Reading a Nanobody Interface One Edit at a Time: PilP

The target is the type IV pilus biogenesis protein PilP from Enterobacteriaceae.

Target sequence: MTASLPSVSEQPTSKNRKELPIIMEINGKDKRLNAVLRMADGRQTSVTTGSQLPGTSVTVKSISLSGVTLSDGTTLTF

Starting nanobody, numbered straight along the chain: QVQLQESGGGLVQPGGSLRLSCAASGFITSPHVMGWFRQAPGKEREFVAASRGSRPKRNYADSVKGRFTISTDNAKNTVYLQMNSLNSGDTAVYYCAAEGREYSNGIPAEGVLYWGQGTQVTVSS

Modelled complex:
């Protein structure tokens, strides 16, 4: 007799990761998009190109329909 | 080479509905994001809605939340915009937009936004 085992449906993916901001919303005009980000501390902030992320030296390099590129090379996607 | 083809625009009475479609072709890799912008006469083109294909999250402009629904058919690289409860403020040319990968001098860059030619939506009393 063999028993059916439940499959593992999920693996941890947070190992060695920073808590990156989460994109809540992208909106605005096609030449001046903005993003609403949820920061690791839970605070939401609205940013545009050139905005400095709260509590960091990192700035927003660009905002597109797919996400936000930061000055440190990080790309955030929704 | 890359083409976005909108369809479904037209004239509709206030309170009516329309469904826009946009089919993408010519991308080497299917676009990661497709969406809609609109431009009313004398105004800047503004964001309406976007979908990141395989993910459940959708973005909508506040002015259309609850009335417009974006959906996708990923097998066809097609995005749809169901527009309900239309009013005169929705009169505009609606543009499909898609974001594909961009390479500049062999360096990956932020996505390039491709545009369709636009489809006119007119809501008249």

Every structure and every binding effect described here was computed, not measured in a laboratory.

1. Q: In the binder's CDR2 loop, Arg52 lies against the target's Thr77 and Phe78. In CDR3, Glu110 has no steady target contact. Does R52W + E110S gain or lose affinity for the target?
A: It is predicted to gain affinity, so both edits carry forward into a new parent sequence. Trp52 keeps its contact with Phe78, and its side chain hydrogen-bonds to the backbone of Leu65. Ser110 only grazes Ser62 and Ser64. A likely reason is that a broad aromatic ring suits Phe78 better than a charged chain does, though the two edits were not separated.

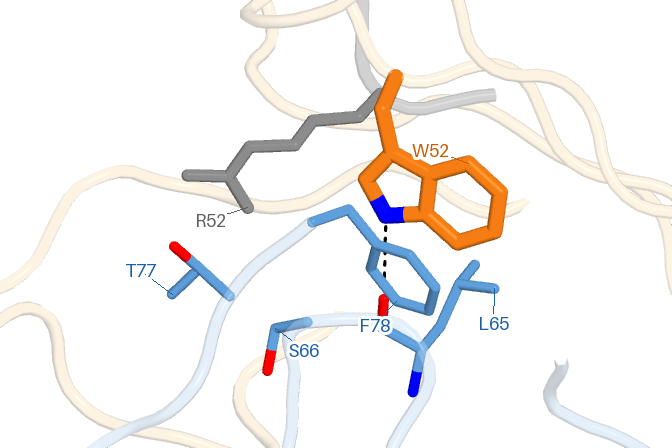
Close-up of R52W, with the old side chain in gray, the new one in orange and the target's Leu65, Ser66, Thr77 and Phe78 in blue. In every panel, a dashed line is a polar contact in that particular model; the description keeps to bonds found in a majority of the models.

2. Q: Ser54 in CDR2 touches nothing steadily on the target, while Leu113 in CDR3 packs against the target's Leu65. Would S54F + L113M be a step backward for this binder?
A: No, the prediction is more like standing still, and the parent sequence stays as it was. Phe54 still finds no steady partner, and Met113 rests on Leu65 just as leucine did. One greasy side chain has replaced another at 113, which probably explains why little changes there.

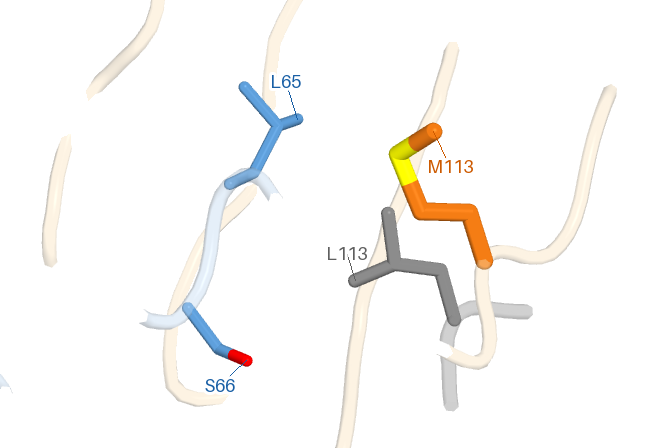
Close-up of L113M near the target's Leu65 and Ser66.

3. Q: Val33 in CDR1 packs on the target's Leu65. Trp52 in CDR2 lies on Phe78 and hydrogen-bonds to the backbone of Leu65. Is binding impaired by V33Y + W52Y?
A: Yes, the model expects weaker binding, and neither edit is kept. Tyr33 actually reaches more of the target: Leu65, Ser66 and Phe78, with a side-chain hydrogen bond to the Phe78 backbone. Tyr52 still packs on Phe78 but loses the bond to Leu65. That loss may contribute, but the contacts alone don't settle the matter.

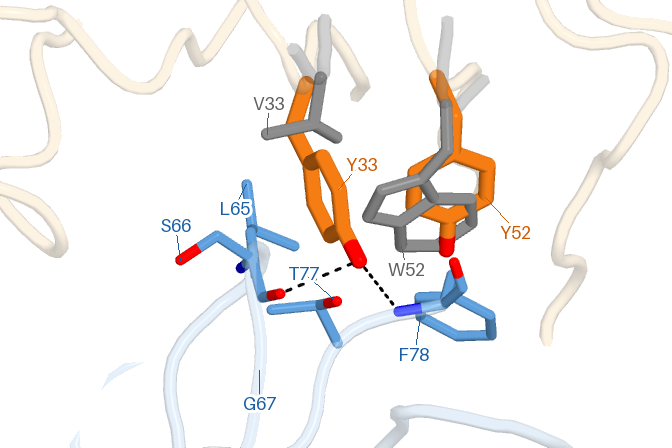
Close-up of V33Y and W52Y beside the target's Leu65, Ser66, Gly67, Thr77 and Phe78.

4. Q: Lys57 in CDR2 uses its side chain to hydrogen-bond to the backbone of the target's Met24. Gly111 in CDR3 offers its own backbone to Ser64. What does K57E + G111L do to the binder's affinity for the target?
A: Predicted affinity drops sharply, and the parent sequence is retained. The modelled complex is too uncertain for new contacts to be read from it. One plausible problem is charge: Glu57 puts a negative group near the target's Glu25, where lysine had a positive one. The share owed to Leu111 can't be separated out.

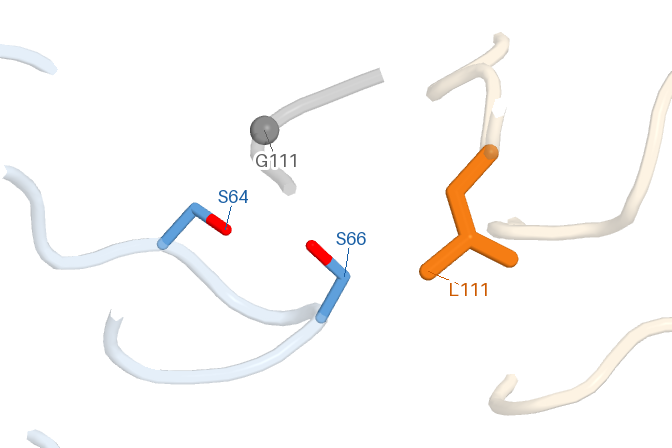
Close-up of G111L, laid onto the earlier design's pose, near the target's Ser64 and Ser66.

5. Q: Arg55 in CDR2 packs on the target's Phe78 and hydrogen-bonds to its backbone. In CDR3, Gly111 makes a backbone hydrogen bond to Ser64, and Leu113 packs on Leu65. Is R55Y + G111Y + L113Y a neutral change as far as binding goes?
A: No, it is predicted to be detrimental, and all three edits are dropped. Tyr55 keeps the packing but not the hydrogen bond, and Tyr111 has no steady contact. Tyr113 does well on paper, packing on Ser64 and Leu65 and bonding to the Leu65 backbone, while the binder's Glu99 gains a hydrogen bond to Ser64. The lost polar contacts at 55 and 111 may outweigh these gains.

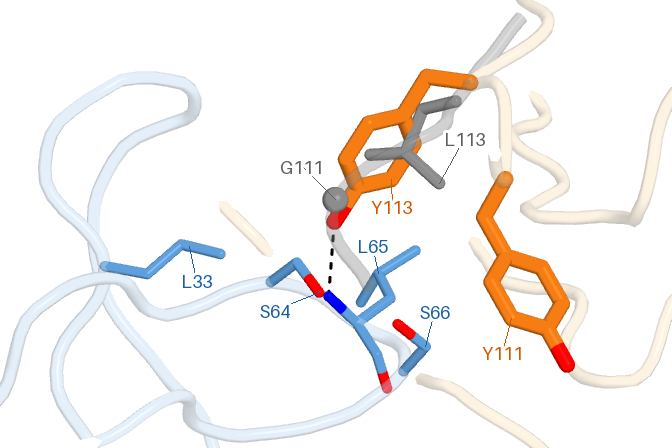
Close-up of G111Y and L113Y with the target's Leu33, Ser64, Leu65 and Ser66.

6. Q: Two CDR2 residues share the target's Phe78: Trp52, which also hydrogen-bonds to the Leu65 backbone, and Arg55, which also bonds to the backbone of Phe78 itself. Does W52N + R55G gain or lose affinity?
A: It is predicted to lose affinity, and the parent sequence holds its place. No reliable contacts can be read for Asn52 or Gly55. Both replacements are much smaller than the originals, so Phe78 has probably lost much of its cover.

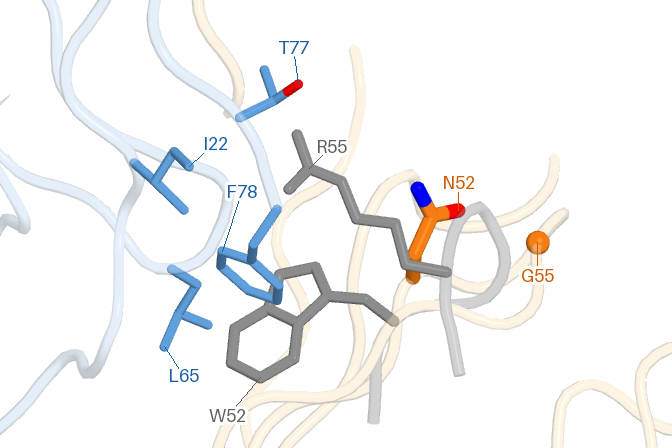
Close-up of W52N and R55G by the target's Ile22, Leu65, Thr77 and Phe78.

7. Q: Val33 in CDR1 and Leu113 in CDR3 both pack on the target's Leu65, while Ile107 in CDR3 has no steady target contact. Would V33F + I107Y + L113T set this binder back?
A: Not by the prediction, which shows no real movement either way; the parent sequence is unchanged. Phe33 stays on Leu65, Tyr107 finds nothing steady, and Thr113 lets go of Leu65. Phe33 may be enough to keep Leu65 covered, since it is also hydrophobic.

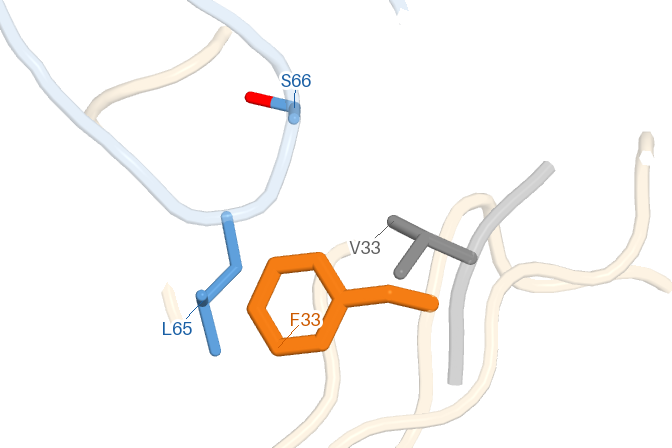
Close-up of V33F against the target's Leu65 and Ser66.

8. Q: Asn59 in CDR2 packs on the target's Glu25, and its side chain hydrogen-bonds to the backbone of Ile26. Gly111 in CDR3 makes its backbone bond to Ser64. Is binding impaired by N59I + G111Y?
A: Yes, binding is predicted to worsen, and neither edit goes forward. The new contacts are not clear enough to describe. Isoleucine's side chain cannot form hydrogen bonds, so the link to Ile26 must go, which is a likely part of the cost. Tyr111 could be another part.

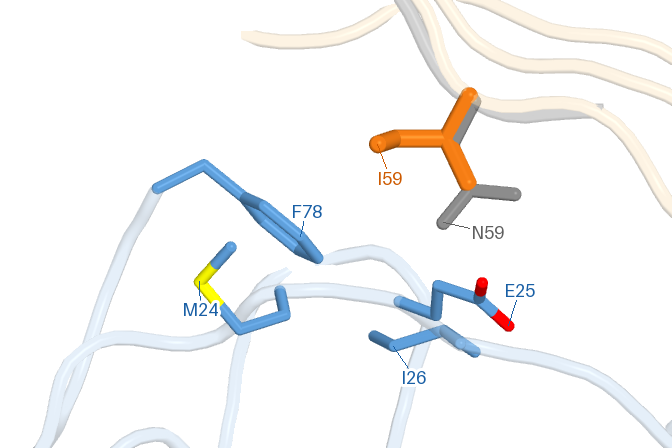
Close-up of N59I, laid onto the earlier design's pose, near the target's Met24, Glu25, Ile26 and Phe78.

9. Q: Two CDR3 residues are edited here: Glu99, which packs on the target's Ser66, and Gly111, with its backbone hydrogen bond to Ser64. How does E99I + G111K affect affinity for the target?
A: Affinity is predicted to fall a long way, so the parent sequence remains. The model gives no dependable view of either new side chain. Glu99 sits among target serines, a polar setting that a purely hydrophobic isoleucine probably suits poorly. How much Lys111 adds to the damage is unknown.

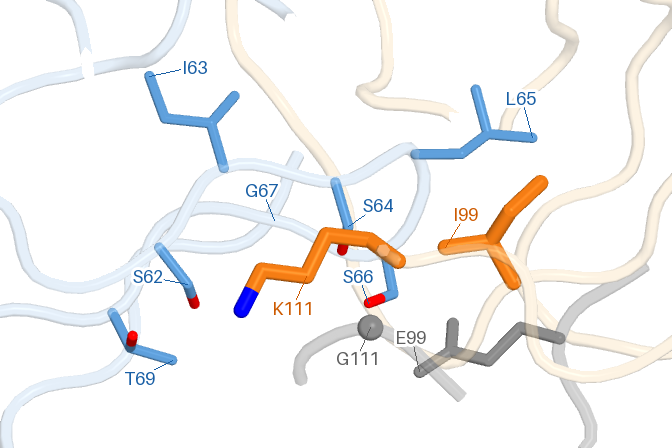
Close-up of E99I and G111K, laid onto the earlier design's pose, amid the target's Ser62, Ile63, Ser64, Leu65, Ser66, Gly67 and Thr69.

10. Q: Trp52 in CDR2 packs on the target's Phe78 and hydrogen-bonds to the Leu65 backbone, and Leu113 in CDR3 packs on Leu65. Is W52Y + L113I neutral for binding?
A: No, it is predicted to be beneficial, and both edits join the parent sequence. Tyr52 keeps both of tryptophan's contacts, which it did not do alongside Tyr33. Ile113 has no steady contact. Elsewhere Val33 gains Ser66, while Asn59 loses its packing on Glu25 and Glu99 its packing on Ser66. This tally does not explain the improvement.

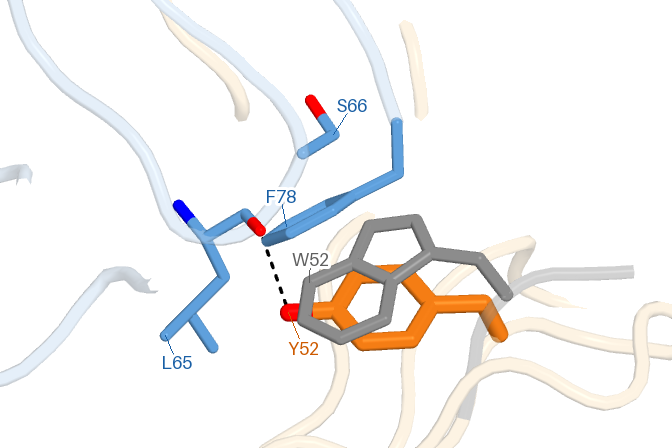
Close-up of W52Y with the target's Leu65, Ser66 and Phe78.

11. Q: Val33 in CDR1 now packs on the target's Leu65 and Ser66. Tyr52 in CDR2 covers Phe78 and hydrogen-bonds to the Leu65 backbone. Does V33W + Y52L gain or lose affinity?
A: It is predicted to lose a great deal, and the parent sequence stands. Trp33 touches the same two residues as valine. Leu52 still packs on Phe78 but cannot make the hydrogen bond to Leu65. Lys57 also loses its bond to the Met24 backbone, and Glu99 its bond to that of Ser66. The missing polar contacts are a reasonable suspect.

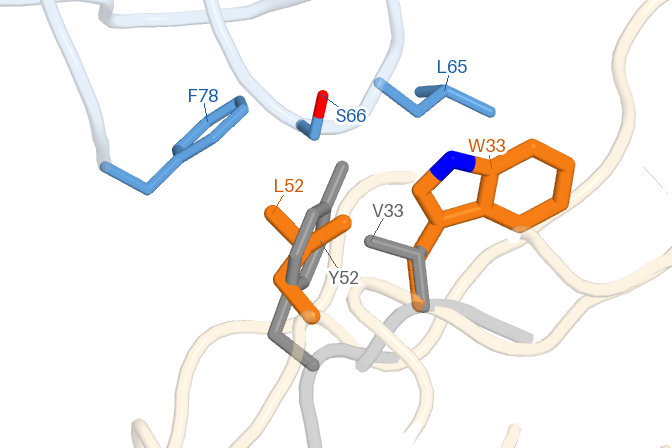
Close-up of V33W and Y52L near the target's Leu65, Ser66 and Phe78.

12. Q: Asn59 in CDR2 hydrogen-bonds through its side chain to the backbone of the target's Ile26, and Gly111 in CDR3 has only a marginal contact with Ser64. Would N59K + G111D be a step backward?
A: Yes, and a large one by the prediction, so neither edit is adopted. The new contacts can't be read with confidence. A positive lysine might be expected to welcome the nearby Glu25, yet that attraction does not rescue the pair. The contacts leave the cause open.

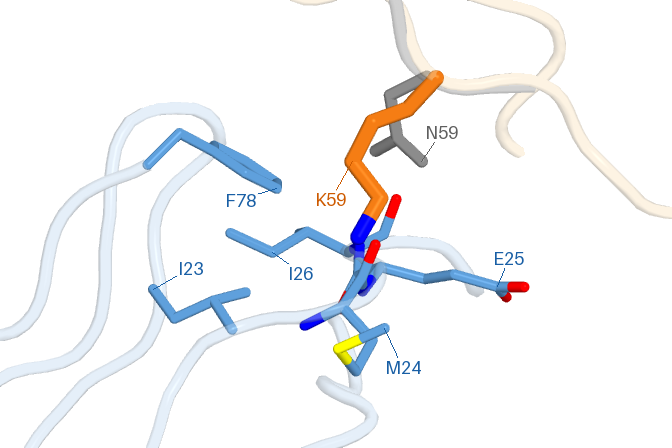
Close-up of N59K, laid onto the earlier design's pose, near the target's Ile23, Met24, Glu25, Ile26 and Phe78.

13. Q: Val33 in CDR1 packs on the target's Leu65 and Ser66, while Ser110 in CDR3 has no steady contact. Is binding impaired by V33A + S110L?
A: Not at all; the model expects it to be enhanced, and both edits are carried forward. Ala33 keeps Leu65 only. Leu110 packs on Ser64, Gly67, Val68, Thr69 and Thr75, and the binder's His32 and Tyr52 both settle on Ser66. Leucine's larger hydrophobic surface is the likelier source of the gain, though alanine was not tested apart from it.

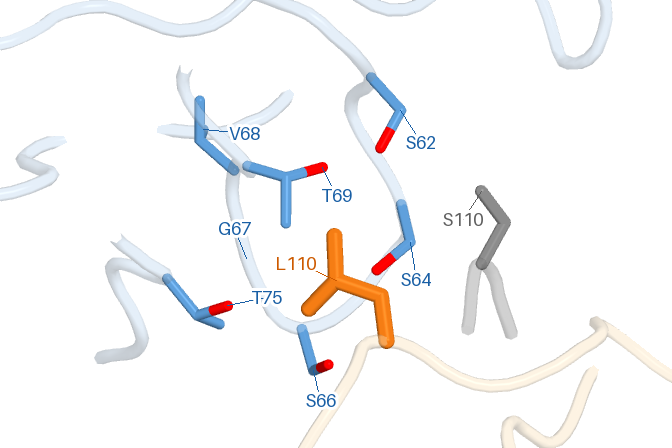
Close-up of S110L among the target's Ser62, Ser64, Ser66, Gly67, Val68, Thr69 and Thr75.

14. Q: Tyr52 in CDR2 packs on the target's Ser66 and Phe78 and hydrogen-bonds to the Leu65 backbone. Leu110 in CDR3 packs on Ser64, Gly67, Val68, Thr69 and Thr75. What is the effect of Y52F + L110Y on affinity?
A: No discernible effect is predicted, and the parent sequence is kept. Phe52 holds the packing but gives up the hydrogen bond. Tyr110 leans on Ser64, Thr75 and Thr77 instead. Asn59 gains Phe78, while His32 loses Ser66 and Lys57 its bond to Met24. The aromatic ring kept at 52 may help to steady the complex.

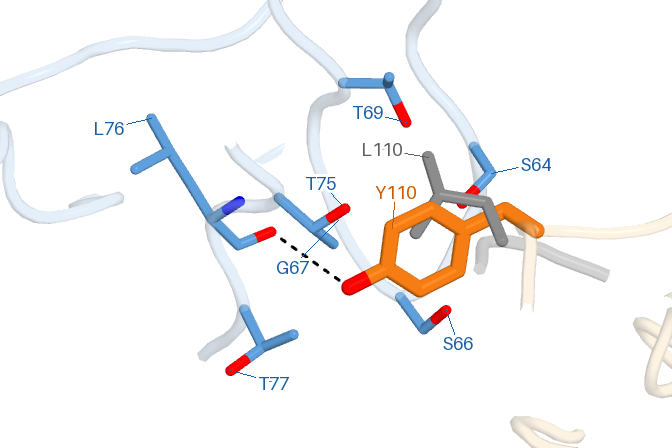
Close-up of L110Y near the target's Ser64, Ser66, Gly67, Thr69, Thr75, Leu76 and Thr77.

15. Q: The same two positions are edited again, from the same parent: Tyr52, on Ser66, Phe78 and the Leu65 backbone, and Leu110, on its patch from Ser64 to Thr75. Is Y52K + L110Y neutral for binding?
A: No, it is predicted to be strongly detrimental, and the parent sequence survives intact. Lys52 merely grazes Ser66, Tyr110 loses all steady contact, and the whole binder shifts on the target. Phe37 and Glu44 let go of Asp30 and Lys29. Since L110Y is shared with the previous design, the gap between the two comes down to lysine versus phenylalanine at 52. A charged, flexible chain is probably a poor stand-in for an aromatic ring over Phe78.

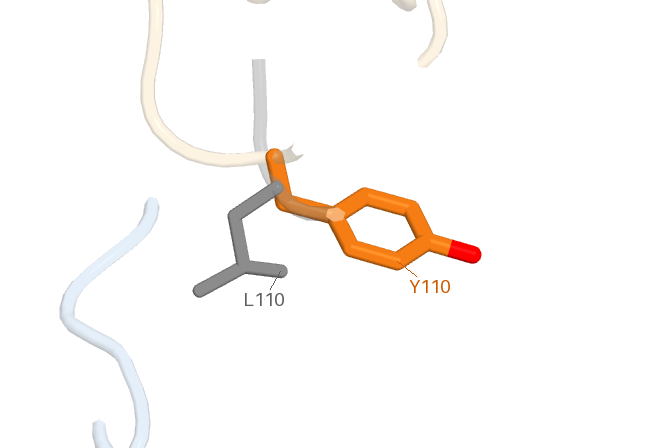
Close-up of L110Y, with the old binder laid onto the new pose and no target residue near enough to draw.

16. Q: Glu102, Ala109 and Val112, all in CDR3, have no steady contact with the target. Does E102R + A109H + V112G gain or lose affinity?
A: It is predicted to gain affinity, and all three edits are taken up. Arg102 and Gly112 still touch nothing steadily, and His109 only brushes Thr75. The changes are mostly next door: Arg101 hydrogen-bonds to Thr77, Ala33 gains Ser66 and Glu99 gains Leu65, while His32 loses Ser66 and Leu110 gives up Ser64 and Thr69. The edits may act indirectly by resettling the loop, but the contacts don't show which one matters.

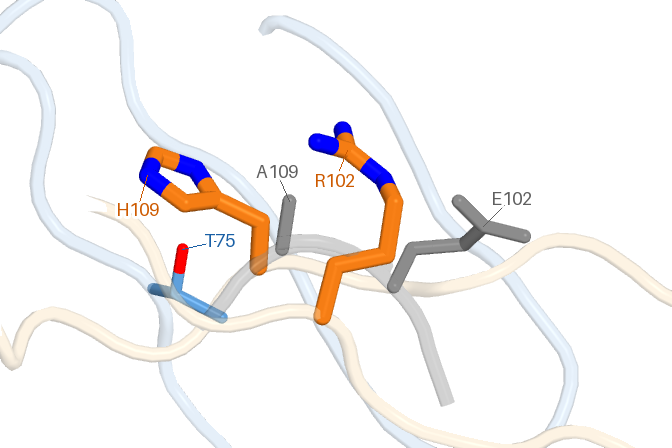
Close-up of E102R and A109H with the target's Thr75.

This last parent sequence is the best design overall. It carries V33A, R52Y, E102R, A109H, E110L, V112G and L113I, and is predicted to bind far more strongly than the starting nanobody.

Final sequence: QVQLQESGGGLVQPGGSLRLSCAASGFITSPHAMGWFRQAPGKEREFVAASYGSRPKRNYADSVKGRFTISTDNAKNTVYLQMNSLNSGDTAVYYCAAEGRRYSNGIPHLGGIYWGQGTQVTVSS

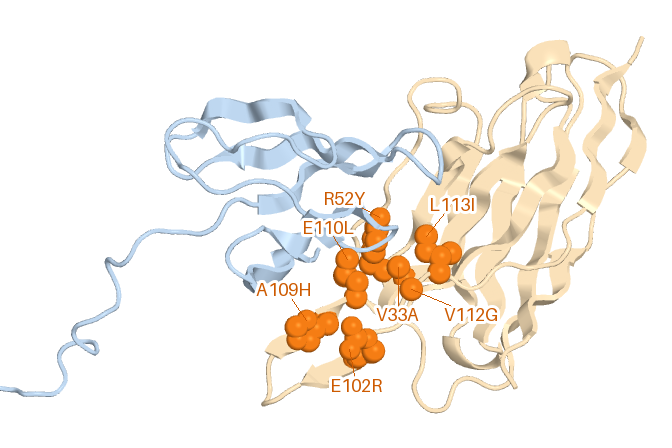
The whole final complex, with the target in pale blue, the binder in pale orange and the side chains that differ from the start as orange spheres.

What this target wants from a binder

The predictions favor an aromatic side chain at position 52, set over the target's Phe78 and Ser66. Tryptophan and tyrosine both appear in improved designs, and phenylalanine holds level. Lysine is clearly worse than phenylalanine there, and asparagine and leucine appear only in weakened designs. Position 33, facing Leu65, seems to need little bulk: valine and alanine serve well and phenylalanine is tolerated, while tyrosine and tryptophan occur only in losing combinations.

At 110, a hydrophobic leucine near Gly67 and Thr75 looks best. Position 113 is forgiving, and its contact with Leu65 can come and go.

Some residues look best left alone. Gly111 was replaced five times and every design weakened, though always with other edits alongside. Arg55, Lys57, Asn59 and Glu99 supply polar contacts, and each design that changed one of them lost ground, with the same caveat. Avoid negative charge near Glu25 and purely hydrophobic replacements at 59 and 99.

The framework was never varied, but it carries much of the modelled interface. Phe37 and Phe47 cover Leu65, while Glu44, Arg45 and Glu46 pair with the target's Arg32, Asp30 and Lys29. Keeping those charges matched is a sensible default.